# Reshaping a nanobody against a Thermococcus DUF835 protein

The surface covered by this nanobody, on a DUF835 domain-containing protein from Thermococcus sp., was mostly helical, with loops at its edges. It offered an exposed tryptophan and several aliphatic side chains, bordered by charged and polar groups. All structures and binding effects described here come from prediction, not from measurement.

Target sequence: MMSLRNRPRSSGRRVVDYRRLPSILKASAGNNLVISRRPPEELEKYGVDYIWVAKVPHPKAIPPSKLHVIEQEVWDRLQREGSNVILDATEYLMIENGVEPTLRFIGKLRDITILHGGEFYVTVSDGLEGRVLSVLRRIVE

Starting nanobody: EVQLVESGGGLVQTGDSLRLSCAASGSTSDISITAWFRQAPGKQRELVARVNKDGTTSYADFAKVRFTISRDTAKQTVYLQMSSLRPEDTAVYYCAVLGPEDAYWGQGTQVTVSS

Predicted complex (target, then binder):
Amino acid sequence: MMSLRNRPRSSGRRVVDYRRLPSILKASAGNNLVISRRPPEELEKYGVDYIWVAKVPHPKAIPPSKLHVIEQEVWDRLQREGSNVILDATEYLMIENGVEPTLRFIGKLRDITILHGGEFYVTVSDGLEGRVLSVLRRIVE
Amino acid sequence: EVQLVESGGGLVQTGDSLRLSCAASGSTSDISITAWFRQAPGKQRELVARVNKDGTTSYADFAKVRFTISRDTAKQTVYLQMSSLRPEDTAVYYCAVLGPEDAYWGQGTQVTVSS
Repeated sequence: MMSLRNRPRSSGRRVVDYRRLPSILKASAGNNLVISRRPPEELEKYGVDYIWVAKVPHPKAIPPSKLHVIEQEVWDRLQREGSNVILDATEYLMIENGVEPTLRFIGKLRDITILHGGEFYVTVSDGLEGRVLSVLRRIVE
Repeated sequence: EVQLVESGGGLVQTGDSLRLSCAASGSTSDISITAWFRQAPGKQRELVARVNKDGTTSYADFAKVRFTISRDTAKQTVYLQMSSLRPEDTAVYYCAVLGPEDAYWGQGTQVTVSS
């Protein structure tokens, strides 16, 4: 998939396959804040603001267990300037925090993003359970 | 905590006008953004109109000409005046606000526009 327009299920969708992240970032107008488990080297080549979800010391890293800290960082960033927000760490956060707390966290991020005028995206893998995926789409889309 | 109650939805005909109301109660003194969204069956929730932090208004393209958002701060109520309604305006309309630490949503009010 080279762009969102070329994938029938992902056309106009907000819950998308994780492999689509580069295409989303290239296609998106405006500012992007990416919350991701991908290494900083990859994220920096796209020229986006990011939060790295990782357990290691790093200026941009926040541990996956610290959902409230991630929420506060996104809140503060959006207060300065509206932005699209892309969550590219869904399953990692679910493993670390459980499904329900992660879904509530996603709902909050979606709400503050769209109230600030940005678009909110979440990436998922093929391994996400269908029932969970359906709930996630209801929250995000 | 803020509670929001929408009212004013209903069944109308193409070309009709309708005014939606959103009454806010609770800790309303620090609301910074107020907005109307809508969601049609099988479609994504979309912005209709927003009162920005600086008091200016923003509209989705489909709403720019036909809809007006306004606020009565004395009553803590925001309105969406809709005119020239079309079948594609059929949706649940939601009021939302951004408070100092959280976002708050109303329960939604149904608008159905028949041809």

Numbering runs sequentially along each chain, not by an antibody scheme.

In the starting model, the binder's I33 (CDR1) and L98 (CDR3) lay against target L115 and H116, with L98 also reaching W75. Framework F37 covered target I114 and L115, and framework W105 touched I114 and hydrogen-bonded to D111. In CDR2, K53 hydrogen-bonded to target Q79.

Each variant combined three swaps in the binder and was compared with the baseline, the best design up to that point.

## D30G, P100Y, A103G

This variant was strongly disfavored by the calculation. In CDR3, P100 had grazed target W75 and A103 had rested on D111, while D30 in CDR1 had no stable contact. No reliable pose emerged, so the contacts could not explain the loss.

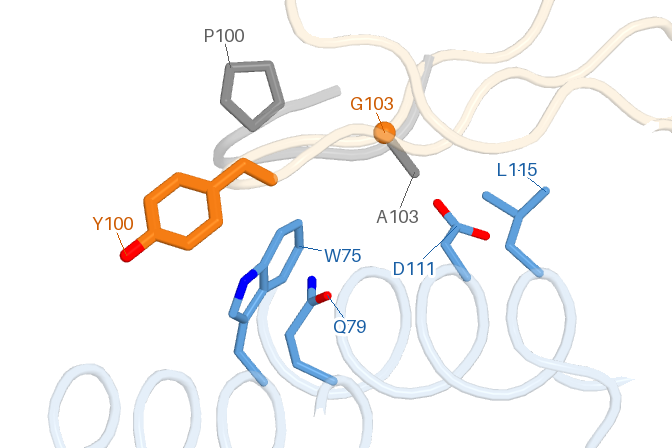
P100Y and A103G on the baseline pose near W75 and D111, with old side chains gray, new ones orange and target residues blue. These views use one predicted model apiece and draw its polar contacts as dashes; a bond that most other predictions lack is treated as absent in the text.

## A96F, P100W, A103V

The modelled interface deteriorated sharply. All three CDR3 side chains grew, and the binder could no longer be placed with confidence. The alanines had sat beside target L115 and D111, perhaps with little room to spare.

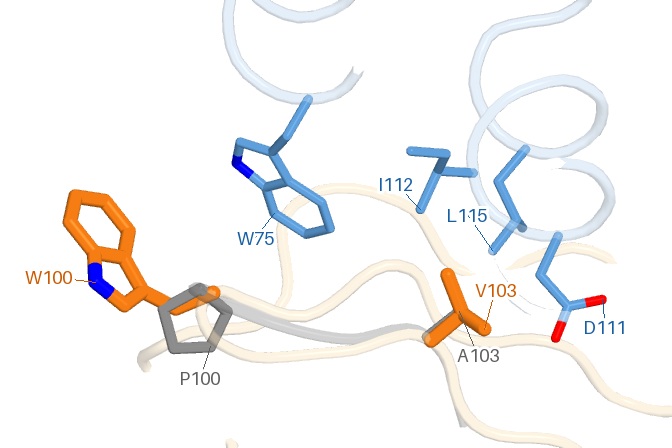
P100W and A103V overlaid on the baseline pose by target W75, D111 and L115.

## G99K, E101I, A103G

These swaps were expected to reduce affinity. The pose shifted: I101 packed on target W75, which glutamate had only brushed, K99 found no steady partner, and G103 kept little contact with D111. The binder gained a hydrogen bond from the P100 backbone to W75 and a salt bridge from D102 to target K108. However, L98 lost its packing on W75 and H116, which may have outweighed those gains.

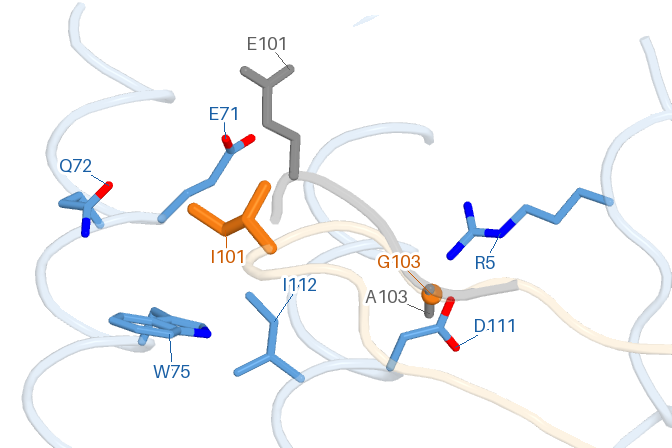
E101I and A103G near target W75 and D111, with the old binder laid onto the new pose.

## K53R, T57K, E101F

The modelled interaction was essentially unchanged, and the baseline stayed. In CDR2, R53 preserved the lysine's hydrogen bond to target Q79, and position 57 remained without a stable contact. F101 merely grazed W75, so its ring added little.

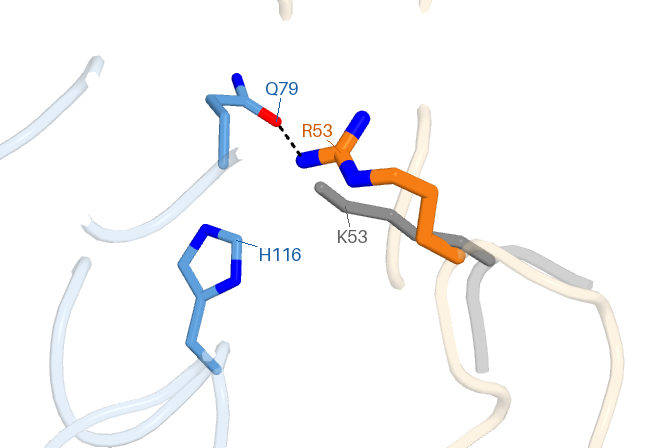
K53R beside target Q79 and H116.

## I33M, P100G, D102N

The calculation heavily disfavored this set and found no dependable pose. Methionine replaced the branched side chain on target L115 and H116, glycine probably loosened CDR3, and asparagine removed a negative charge near target K108. Any of these could have contributed.

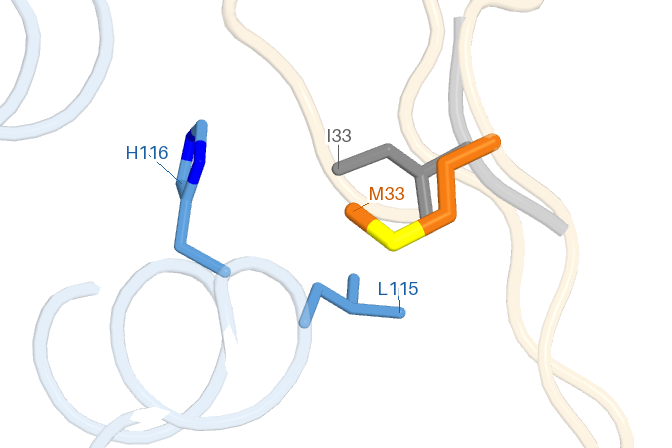
I33M placed on the baseline pose at target L115 and H116.

## A35V, R50N, A103Y

A large drop in affinity was expected, and the binding geometry became uncertain. A35 in CDR1 had lightly touched target L115, and R50 in CDR2 had skimmed I114 through G117. Asparagine shortened that reach, while tyrosine may have crowded D111.

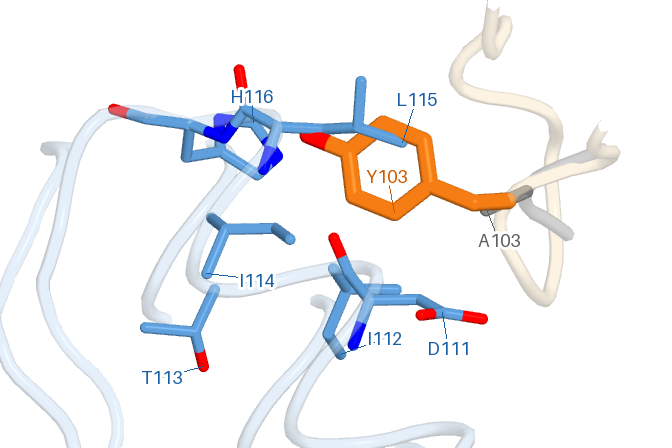
A103Y superimposed on the baseline pose beside target D111 through H116.

## I33R, A96W, E101W

The modelled interaction got much weaker, with no convincing pose. Arginine brought charge where I33 had covered target L115 and H116, and tryptophan brought bulk where A96 had just reached L115. Both seem awkward for a close nonpolar contact, though W101 could also have mattered.

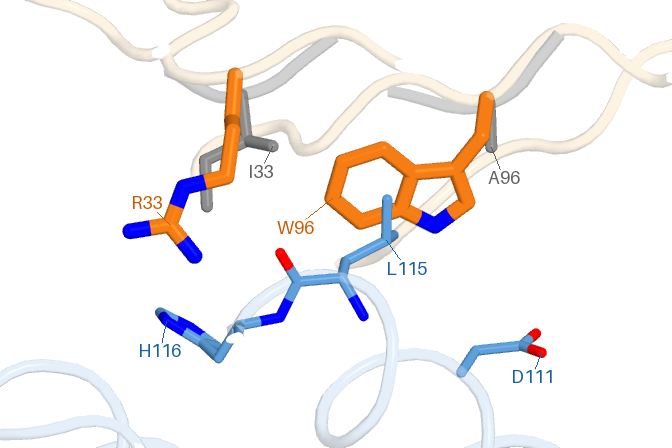
I33R and A96W on the baseline pose around target L115 and H116.

## R50Y, P100A, D102Y

Here the modelled interface deteriorated badly and no clear placement was found. Tyrosines replaced the binder's charges near target H116 and K108, and alanine removed the proline's backbone constraint beside W75. The original contacts were all light and did not explain so large a loss.

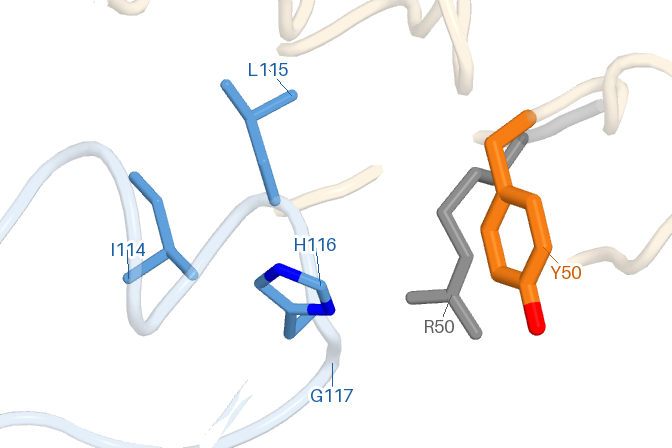
R50Y laid onto the baseline pose along target I114 through G117.

## P100L, D102W, A103R

This combination was expected to reduce affinity greatly. It put three larger side chains into CDR3, facing target W75, K108 and D111. Arginine could in principle pair with D111, but no trustworthy pose supported that idea.

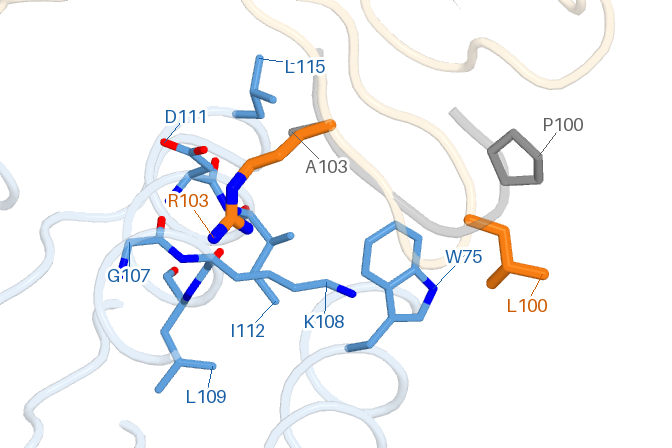
A103R and P100L overlaid on the baseline pose near target W75, K108 and D111.

## T57K, P100Y, E101V

The calculation favored this variant, which became the baseline. The pose shifted, and Y100 and V101 both packed on target Q72 and W75, where their predecessors had only brushed W75. An aromatic ring and a compact nonpolar group plausibly suited the tryptophan's broad face. K57 had no stable contact.

Elsewhere, binder R50 took up packing on target H116 as L98 lost it, the G99 backbone hydrogen-bonded to W75, and D102 formed a salt bridge with K108. P100Y had fared poorly alongside D30G and A103G, so its companions evidently mattered.

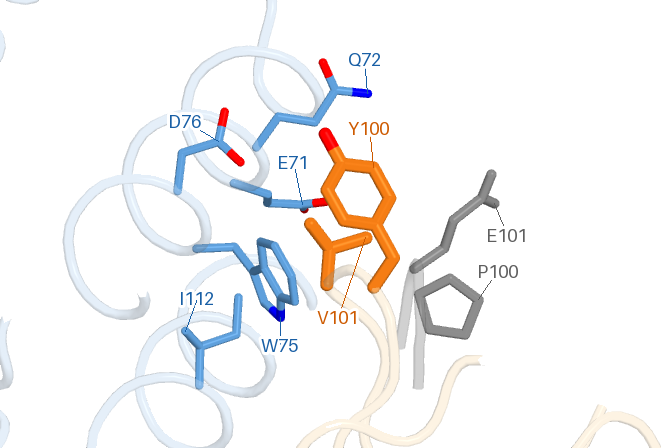
E101V and P100Y against target Q72 and W75, with the old binder laid onto the new pose.

## T56I, G99K, A103G

The modelled interaction got stronger, and all three swaps joined the baseline. Neither I56 in CDR2 nor K99 held a steady contact, and G103 only grazed target D111 and L115. The backbone hydrogen bond to W75 passed from position 99 to Y100, V101 gained packing on target I112, and L98 lost its packing on W75.

The benefit was probably indirect, through a resettling of CDR3. G99K and A103G had been disfavored together with E101I, so their value seemed to depend on the rest of the binder.

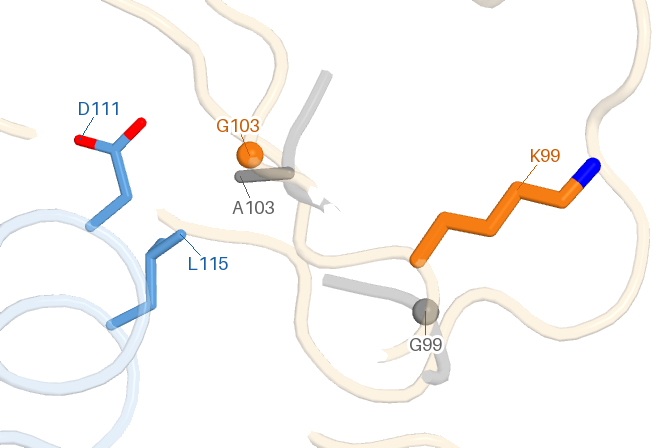
A103G and G99K, drawn with target D111 and L115.

## I33F, V101N, D102E

The modelled interface deteriorated markedly. F33 still covered target L115 and H116. N101 hydrogen-bonded to E71 and packed on K108 and I112, but gave up valine's packing on W75. The longer E102 lost the salt bridge to K108 despite keeping its charge.

As the pose shifted, binder R50 lost its packing and hydrogen bond at H116, and L98 left I112. New framework contacts with target P8, R9 and S11 apparently could not compensate.

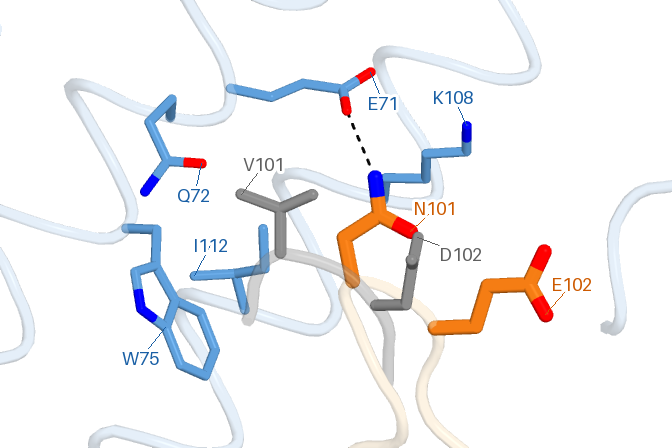
V101N and D102E among target E71, W75, K108 and I112.

## S32I, A35Y, G103L

These swaps were strongly disfavored by the calculation, which gave no reliable pose. Binder S32 had lightly touched target W75 and Q79, while A35 and G103 bordered L115. Enlarging all three may have prevented a close approach.

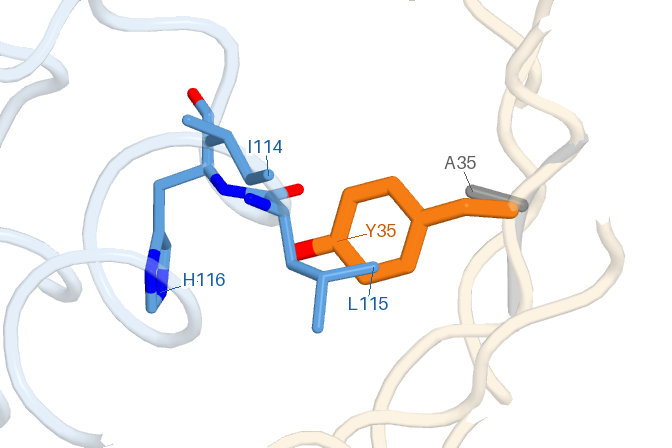
A35Y on the baseline pose facing target I114, L115 and H116.

## R50S, L98V, V101T

Affinity was expected to fall steeply, and the placement was uncertain. Serine lacked the reach that had let R50 hydrogen-bond to the target H116 backbone. Valine shortened the side chain on I112 and L115, and threonine introduced a hydroxyl where V101 had met W75 and I112.

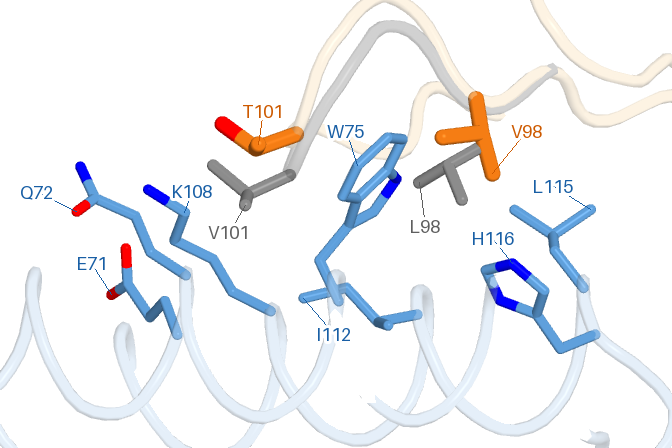
V101T and L98V overlaid on the baseline pose near target W75, I112 and L115.

## A96W, L98Q, Y100W

The modelled interaction became far weaker, without a credible pose. Glutamine put a polar amide where L98 had covered target I112 and L115. The tryptophans added bulk beside L115 and at the tyrosine's site on Q72 and W75, possibly more than would fit.

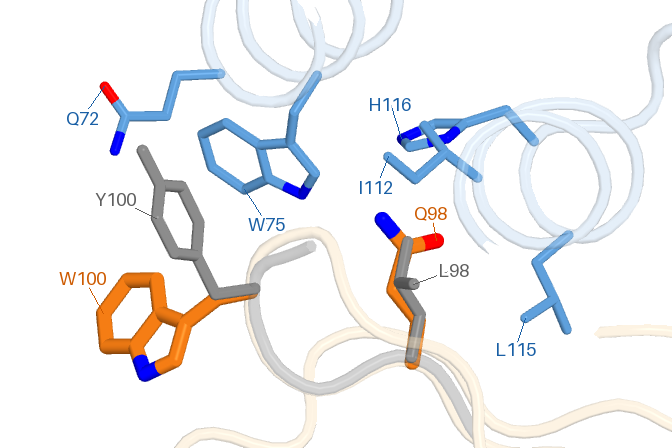
L98Q and Y100W placed on the baseline pose by target Q72, W75, I112 and L115.

## S29E, K53R, V101F

This variant was expected to reduce affinity substantially. Binder positions 29 and 53 had no steady contact before or after. F101 kept valine's contacts with target E71, W75 and I112 and added Q72, but Y100 lost its packing on Q72 and W75. The larger ring appeared to displace its neighbor.

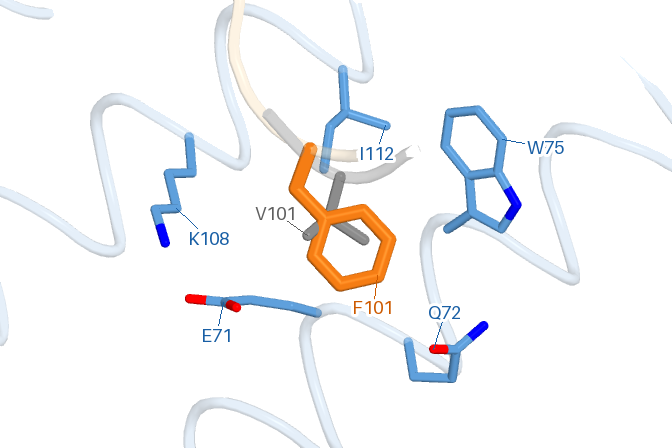
V101F among target E71, Q72, W75 and I112.

## R50Q, D102Y, G103K

The calculation disfavored this set by a wide margin and produced no secure pose. Glutamine replaced the arginine holding target H116, tyrosine removed the charge paired with K108, and lysine added a long side chain beside D111 and L115.

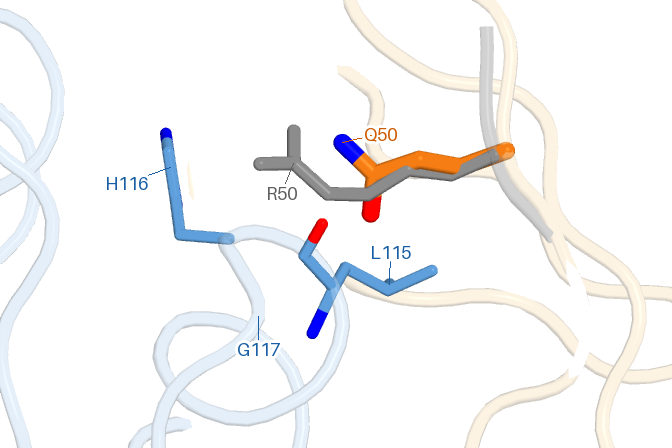
R50Q on the baseline pose near target L115, H116 and G117.

## The resulting nanobody

The best design carried T56I, T57K, G99K, P100Y, E101V and A103G. Its modelled interaction was far stronger than the starting one, and its interface was predicted with confidence.

Final sequence: EVQLVESGGGLVQTGDSLRLSCAASGSTSDISITAWFRQAPGKQRELVARVNKDGIKSYADFAKVRFTISRDTAKQTVYLQMSSLRPEDTAVYYCAVLKYVDGYWGQGTQVTVSS

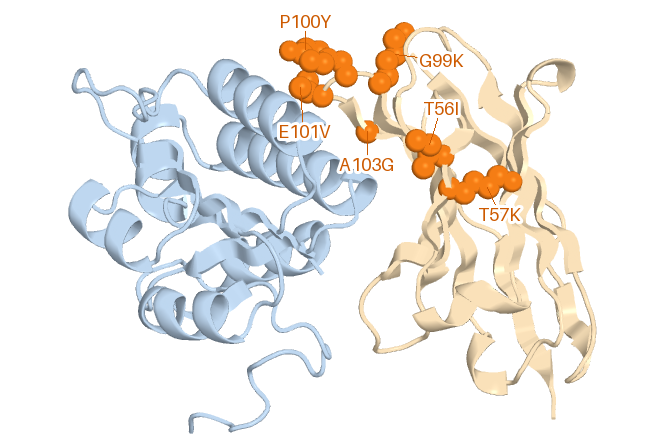
The final complex, with the target pale blue, the binder pale orange and changed side chains as orange spheres.

## What this target wants from a binder

The predictions favored nonpolar cover for target W75, I112, I114 and L115. Binder Y100 and the compact V101 shared W75, L98 bridged I112 and L115, and I33, F37 and W105 covered the stretch from I114 to H116.

Around that core, they favored a long arginine at binder position 50 for the target H116 backbone and a short aspartate at 102 for K108. Framework W105 and Q44 hydrogen-bonded to target D111 and E141. Neither was varied, nor was binder R45, which remained near the like-charged target R110.

The predictions argued against enlarging binder positions 35, 96 and 103, replacing I33, R50, L98 or D102, or putting a polar or bulky residue at 101 beside Y100. Because no swap was tested alone, these preferences are inferences from combinations.